# Nanobody design against a Knr4/Smi1-like domain-containing protein

Target, a Knr4/Smi1-like domain-containing protein from Chryseobacterium: MDIPKDLAEFLYWVKERTEKIWSIEDDNYPKGFYGAKWQPLSEEQIVQIEQKYAVSFTPEHKEFLKILHATDKKEIVEYEDEGELVTEECIFFYNWLEHEKEIREVMKEPYEWMFSDIESVNKVWLRSWGIKPKSLEKRREIFNRWFSYVPALLPLAGTRFIVSNNHLRWRPVLSVRGSDIVIMGWDFRAYLLEEIRDHLDIYVSVFDEEYQMFYP

Starting nanobody, numbered sequentially along the chain: QVQLVESVGGLVQPGDSLRLSCAASGPKVRIGAYAWFRQVPGKEREFVSHIGIGGSTYYADSVEGRFTISRDSAKRTVYLQMNTLAPEDTAAYYCAARGFRAFSSTPGNEFDSWGQGTLVTVSS

Co-folded model of the target and the binder:
């Protein structure tokens, strides 16, 4: 299978492939995705979102928003709780037009959870921050100064973020849970191939080894 | 927990065909993908074939053109049709399954469930 290397061509391939697969009624698919469609944004909508949230999307993030963005349906998650089946609706990718509360909450999480790690049993304190002060106010001042140098992180889905700085050579997709930061993909293409592989009906291990390489 | 049970394998001659099946059982089974692996005693388990929920198939180079994977979603069963068998195909064959995942939390295609294995012997 030839998967496009160009980002825009790849995103259109994702759109066509996922929507085709979601049009098939099969008991093995989450029923919530039957008939699902991507809801791309216009250029004008992207500009309005950047102004509303006071953010700046990278070129690759804008391509994602213009071609895919979010679906018109949520994931249905099933699990057992005390012997009973529970079903819940979960957001797939964040919808910048409909999920303002969730987006604003998740945008705060890198700061809030990292600071929580400083103050909790994990006792995170970087060597470059110097001697750990006894005062909470002083610890917060040191953390705030350090955090002001962290590039903005913009949410994609769950705890996945993209680095929002066009001047950085490397802009991977990250999972950020406090001080626990994991690379989810070298770039956007690699991220999507792995993250939504079941929606794409692919076996990543066999056909695109490039996504497994780290870029230091 | 999904349970996977392979069909009985067998002893065959070079050039013969053999069909393996693997049935999944268990409550609330949604299976996103099936795979077949094989292992010769004393060697690492190796990939044979994979089939996704949409019917896309993948094969190891050593079996492509000779082996065919298929699935029956209603029966929750995966099949491996093995044609033109050679002594090099002698191994324990394992089926594997992965539940459907909307998002992966880790890289890779890890399988949730594995069969007990079934021996296929091709006479030398």
């Amino acid at each position: 299978m030839d998967i496009p290397k160009d980002l825009a061509e790849f995103l259109y391939w994702v759109k066509e492939r996922t929507e085709k697969i979601w049009s098939i009624e099969d008991d093995n698919y989450p029923k919530g995705f039957y008939g699902a469609k991507w809801q791309p944004l216009s250029e004008e909508q992207i500009v309005q979102i950047e102004q509303k949230y006071a953010v700046s999307f990278t070129p690759e993030h804008k391509e994602f928003l213009k071609i895919l963005h979010a679906t018109d349906k949520k994931e249905i998650v099933e699990y057992e709780d005390e012997g009973e089946l529970v079903t819940e609706e979960c957001i797939f990718f964040y919808n910048w037009l409909e999920h303002e509360k969730e987006i604003r909450e998740v945008m705060k999480e890198p700061y809030e959870w990292m600071f929580s790690d400083i103050e909790s049993v994990n006792k995170v304190w970087l060597r470059s921050w110097g001697i750990k002060p006894k005062s909470l106010e002083k610890r917060r001042e040191i953390f705030n100064r350090w955090f002001s140098y962290v590039p903005a992180l913009l949410p994609l889905a769950g705890t996945r973020f993209i680095v929002s700085n066009n001047h950085l050579r490397w802009r991977p997709v990250l999972s950020v849970r406090g001080s626990d930061i994991v690379i989810m993909g070298w770039d956007f293409r690699a991220y999507l191939l792995e993250e939504i592989r079941d929606h794409l009906d692919i076996y990543v291990s066999v056909f695109d080894e490039e996504y497994q390489m780290f870029y230091p | 927990q999904v349970q996977l049970v392979e069909s009985v394998g067998g002893l065959v001659q070079p050039g013969d065909s053999l069909r393996l099946s693997c049935a999944a059982s268990g409550p609330k089974v949604r299976i996103g993908a099936y795979a077949w692996f094989r292992q010769v005693p004393g060697k690492e388990r190796e990939f044979v074939s994979h089939i996704g929920i949409g019917g896309s198939t993948y094969y190891a180079d050593s079996v492509e053109g000779r082996f065919t994977i298929s699935r029956d979603s209603a029966k929750r069963t995966v099949y491996l049709q093995m044609n033109t068998l050679a002594p090099e195909d002698t191994a324990a064959y394992y089926c594997a399954a992965r539940g459907f995942r909307a998002f992966s939390s880790t890289p890779g295609n890890e399988f949730d469930s594995w069969g007990q294995g079934t021996l296929v012997t091709v006479s030398s």

All structures and binding outcomes here are computed predictions, not laboratory measurements.

## 1. G54R

What does G54R, in CDR2, do to the starting design?

The modelled interface is about as good as before. Arg54 keeps the backbone hydrogen bond to target Asp201 and reaches target Ile21, Asp26 and Tyr29. However, the binder shifts and its Phe103 leaves target Phe92 and Phe93, so gains and losses may cancel. The starting design remains the reference, the best design so far.

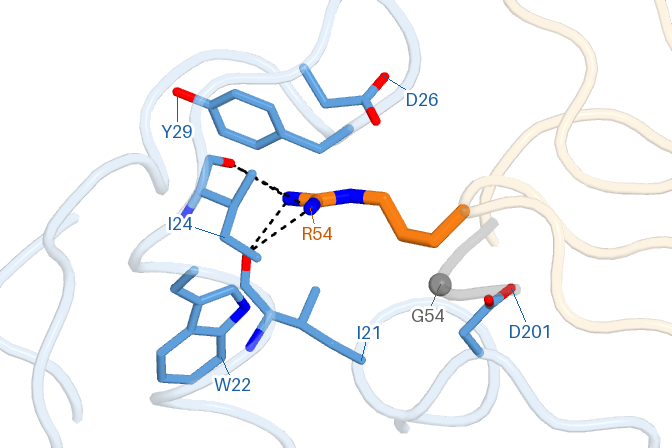
G54R near target Ile21, Asp26, Tyr29 and Asp201, with the old residue gray, the new orange and the target's residues blue. Dashes in these pictures mark polar contacts in a single prediction; a bond that most other predictions lack is treated as absent in the text.

## 2. R101Y and F103E

How does a mutant with R101Y and F103E in CDR3 fare?

It is expected to be a weaker binder. Tyr101 loses the backbone hydrogen bond to target Asp198. Glu103 forms salt bridges with target Arg160 and Arg177, but gives up phenylalanine's packing against target Phe92, Phe93 and Ile196. The pose moves, and either change could be responsible.

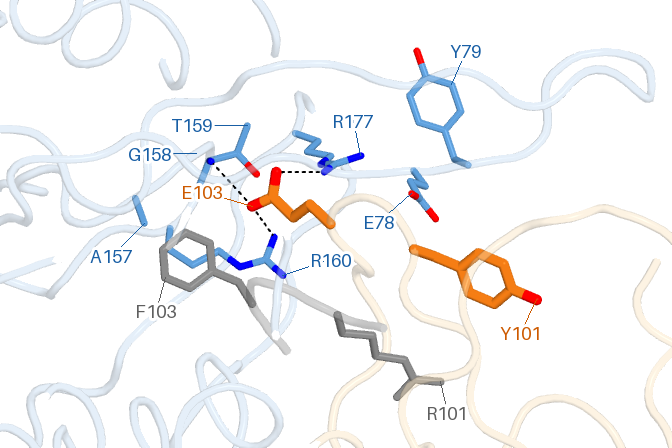
F103E and R101Y with target Glu78, Arg160 and Arg177, the old binder overlaid on the new pose.

## 3. I53N and S104L

What follows from pairing I53N in CDR2 with S104L in CDR3?

The modelled interface holds roughly level, and the reference stays. Asn53 lacks isoleucine's contact with target Asn28 and Tyr29. Leu104 trades serine's hydrogen bond to target Glu194 for packing against target Ala157, Gly158 and Arg160, which may offset the losses.

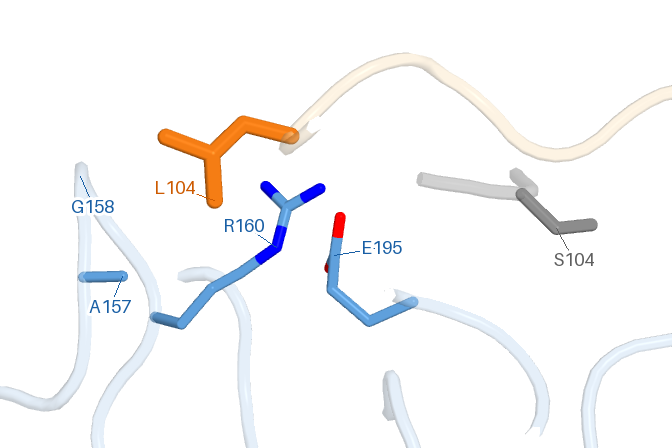
S104L with target Ala157, Gly158, Arg160 and Glu195, the old binder overlaid on the new pose.

## 4. K28I and S105R

What happens with K28I in CDR1 and S105R in CDR3?

The modelled interface improves, and this mutant becomes the reference. Ile28 gives up lysine's salt bridge to target Glu80, while Arg105 grazes target Met184 where serine had no lasting contact. Binder Arg30 gains a hydrogen bond to the backbone of target Asp27, but these contacts do not clearly explain the gain.

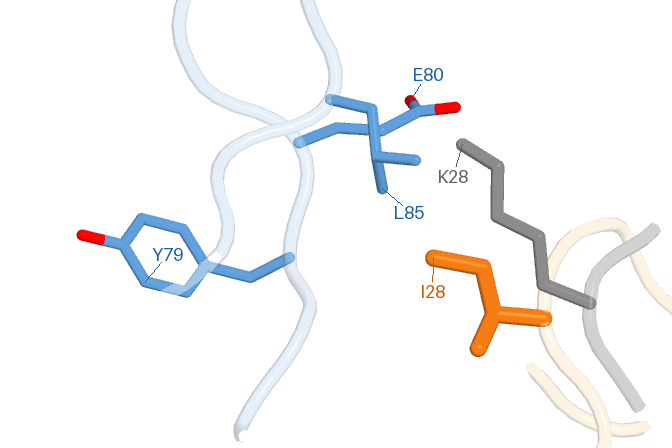
K28I beside target Tyr79, Glu80 and Leu85.

## 5. G54Y

How does the new reference respond to G54Y in CDR2?

A stronger binder is expected, and the change is carried forward. Glycine offered only a backbone hydrogen bond to target Asp201. Tyr54 keeps it, adds another to target Tyr29, and rests against target Ile21, Tyr29 and Pro30 as the pose adjusts. An aromatic ring probably suits this largely nonpolar patch better than the flexible, charged arginine does.

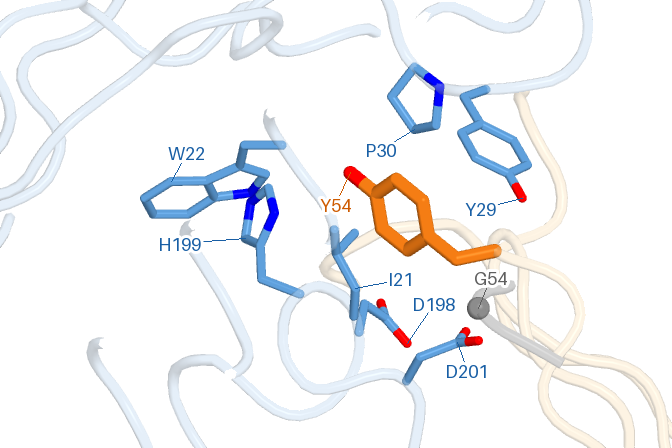
G54Y among target Ile21, Tyr29, Pro30 and Asp201.

## 6. S56K and R98T

What is the effect of S56K in CDR2 together with R98T in CDR3?

The modelled interface deteriorates sharply, and the binder can no longer be placed reliably. In the reference, Ser56 hydrogen-bonds to target Asp201 and Arg98 forms a salt bridge with target Asp198. Lysine may be too long for the first role, and threonine lacks the charge for the second.

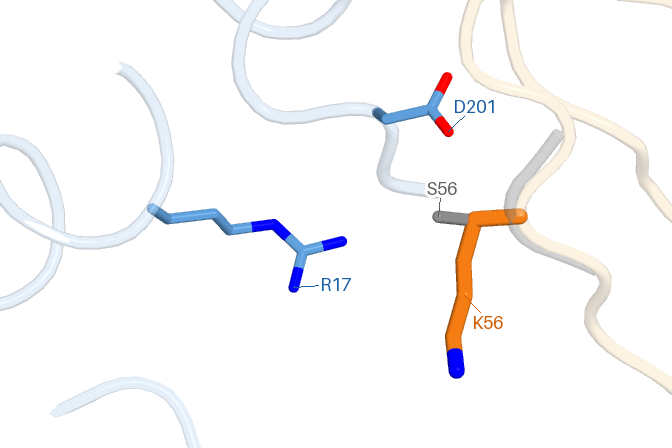
S56K near target Arg17 and Asp201, the mutant overlaid on the reference pose.

## 7. R101G and E110G

Where do R101G and E110G, both in CDR3, leave the design?

They leave it a weaker predicted binder. In the current reference, Arg101 forms salt bridges with target Glu75 and Glu195, while Glu110 lies against target Tyr203 and hydrogen-bonds to target Ser205. The glycines lose these interactions and may also loosen the loop.

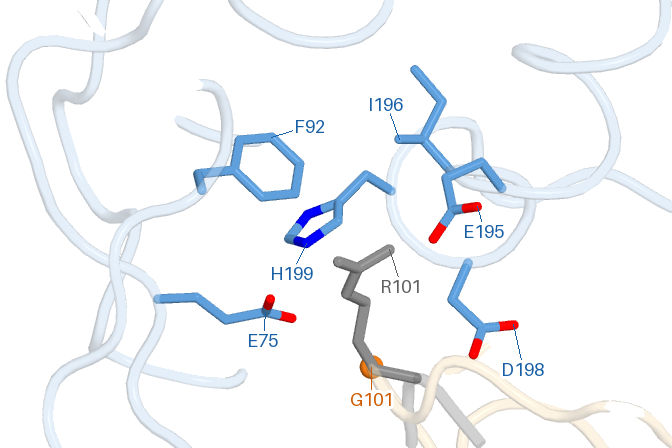
R101G near target Glu75, Glu195 and Asp198.

## 8. G52A and G108N

What comes of G52A in CDR2 with G108N in CDR3?

This mutant is expected to be a much weaker binder. Ala52 presses on target Asp201, which glycine only brushed, and Asn108 loses a faint contact with target Tyr215. The binder shifts, breaking its Arg30 salt bridge to target Glu78. One or both sites may need glycine's small size or backbone freedom.

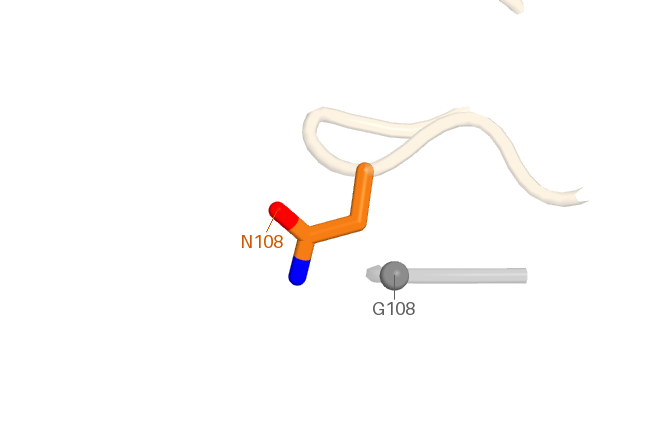
G108N, the old binder overlaid on the new pose, with no target residue close enough to draw.

## 9. R98K and F100K

How do the CDR3 changes R98K and F100K affect the interface?

The modelled interface deteriorates greatly. Lys98 preserves the salt bridge to target Asp198 but not the packing against target Arg197. Lys100 finds no stable partner, whereas phenylalanine lay against target Pro30 and Asp198. Losing that ring is a plausible cause, though it is not tested alone.

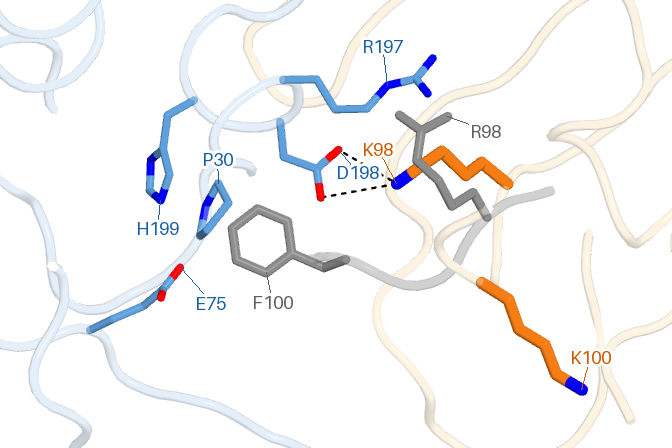
R98K and F100K near target Pro30, Arg197 and Asp198.

## 10. I28F and G55Q

What results from I28F in CDR1 plus G55Q in CDR2?

The modelled interface improves, and both changes enter the reference. Phe28 retains isoleucine's contact with target Leu85, adds packing against target Glu78 and makes a backbone hydrogen bond to target Glu80. Gln55 simply keeps glycine's backbone bond to target Asp201. The new direct contacts are at binder position 28, but the gain belongs to the pair.

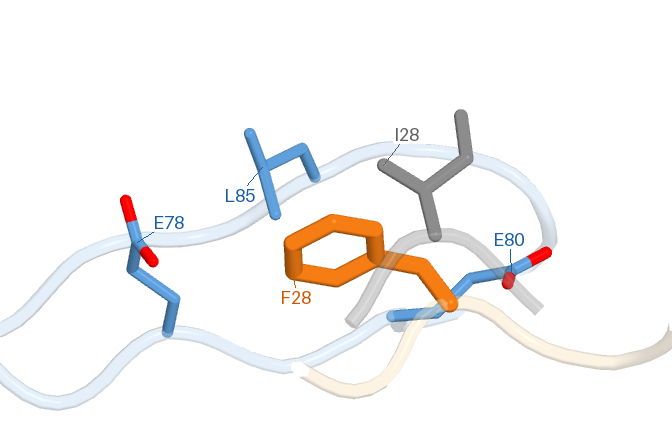
I28F beside target Glu78, Glu80 and Leu85.

## 11. Q55F and R101Q

How does a mutant carrying Q55F in CDR2 and R101Q in CDR3 compare?

It is expected to bind more weakly than the reference. Phe55 adds contact with target Asn28 and Tyr29. Gln101 hydrogen-bonds to target Glu75 but, being neutral, cannot replace arginine's salt bridges to target Glu75 and Glu195. That loss may outweigh the added packing.

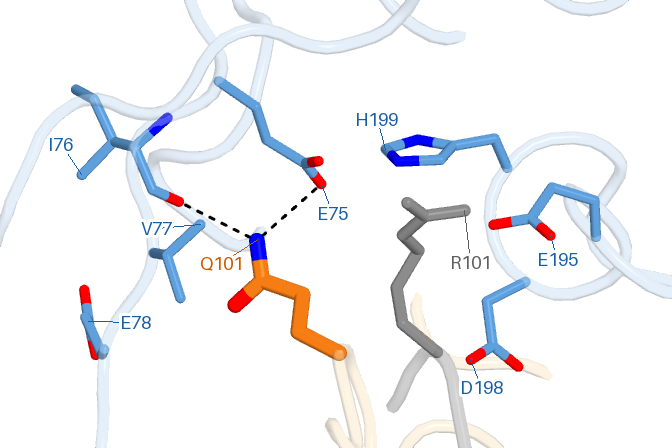
R101Q near target Glu75, Ile76, Val77 and Glu195.

## 12. Q55G and R101S

What if the same positions take Q55G and R101S?

The modelled interface deteriorates. Gly55 keeps the backbone bond to target Asp201, but the short Ser101 loses both salt bridges and only skims target Asp198. This fits a preference for arginine here, although binder position 101 is never changed alone.

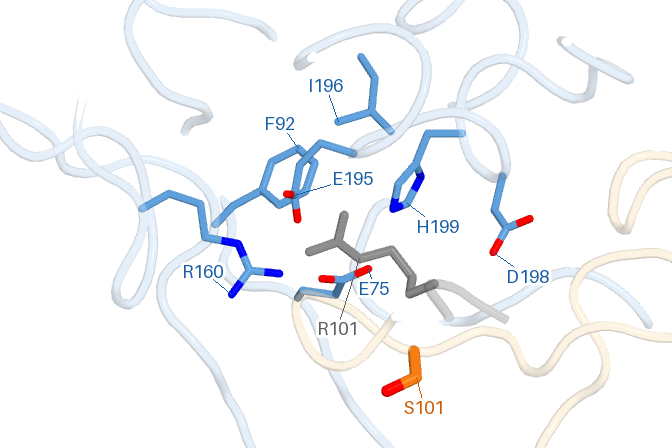
R101S near target Glu75, Phe92, Glu195 and Asp198.

## 13. Q55S

What does Q55S in CDR2 do by itself?

Predicted binding is essentially unchanged, so the reference keeps Gln55. Serine makes the same backbone hydrogen bond to target Asp201, suggesting that the main chain matters more here than the side chain.

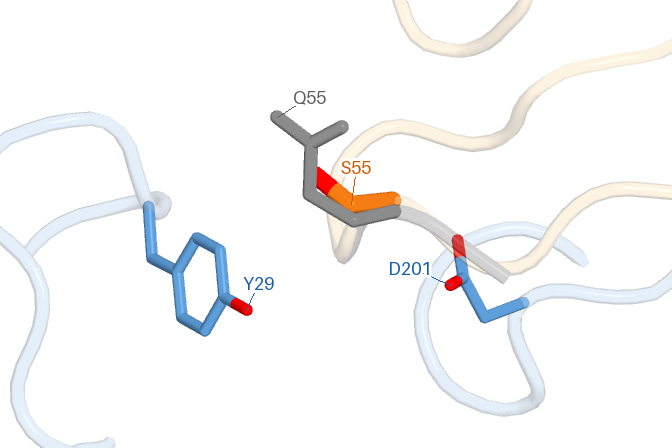
Q55S beside target Tyr29 and Asp201.

## 14. F28M and Y54L

How do F28M in CDR1 and Y54L in CDR2 play out?

A far weaker binder is expected. Met28 scarcely reaches target Glu78 and loses phenylalanine's contacts with target Glu80 and Leu85. Leu54 still meets target Ile21 and Asp201, but loses tyrosine's contacts with target Tyr29, Pro30 and His199, and the pose moves. One or both aromatic rings probably help seat the binder.

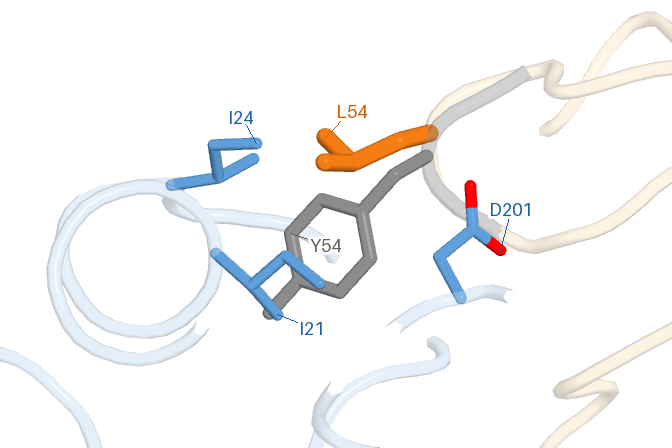
Y54L with target Ile21, Ile24 and Asp201, the old binder overlaid on the new pose.

## 15. R30K and G108P

What is the outcome of R30K in CDR1 with G108P in CDR3?

The modelled interface deteriorates severely. Lys30 keeps the salt bridge to target Glu78, and Pro108 meets target Glu194 where glycine brushed target Tyr215, so the direct contacts explain little. Proline may distort CDR3, since binder Ala102 loses its backbone bond to target Arg197 and binder Phe103 leaves target Met184.

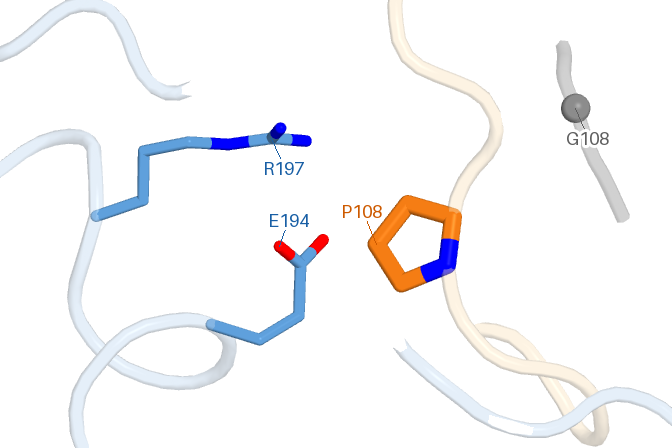
G108P with target Glu194 and Arg197, the old binder overlaid on the new pose.

## What the target wants from a binder

The best design is mutant 10, which carries K28F, G54Y, G55Q and S105R and is expected to be a much stronger binder than the start.

Its sequence: QVQLVESVGGLVQPGDSLRLSCAASGPFVRIGAYAWFRQVPGKEREFVSHIGIYQSTYYADSVEGRFTISRDSAKRTVYLQMNTLAPEDTAAYYCAARGFRAFSRTPGNEFDSWGQGTLVTVSS

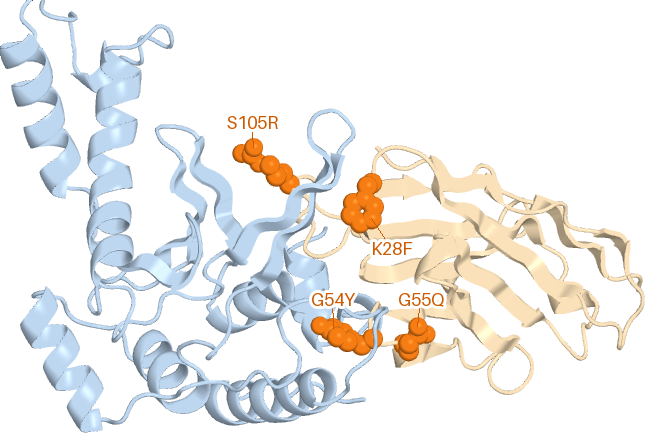
The final complex, with the target pale blue, the binder pale orange and the side chains that differ from the start as orange spheres.

The predictions favor tyrosine at binder position 54, against target Ile21, Tyr29, Pro30 and His199. This is the only gain traced to a single change. Around it, the backbone of binder residues 53 to 56 hydrogen-bonds to target Asp201, and position 55 accepts glutamine or serine about equally.

The other preferences are inferred from paired changes. The predictions favor aromatic rings at binder Phe28, against target Glu78 and Leu85, and at binder Phe100, against target Pro30 and His199. They also favor positive charges facing the target's acidic residues: binder Arg101 pairs with Glu75 and Glu195, Arg98 with Asp198, Arg30 with Glu78, and Arg105 with Asp180.

They disfavor mutants that remove those rings or the charge of Arg101, or that put larger residues at binder Gly52, Ser56 or Gly108. New contacts alone are no guarantee of a better modelled interface, since they can come at the cost of others.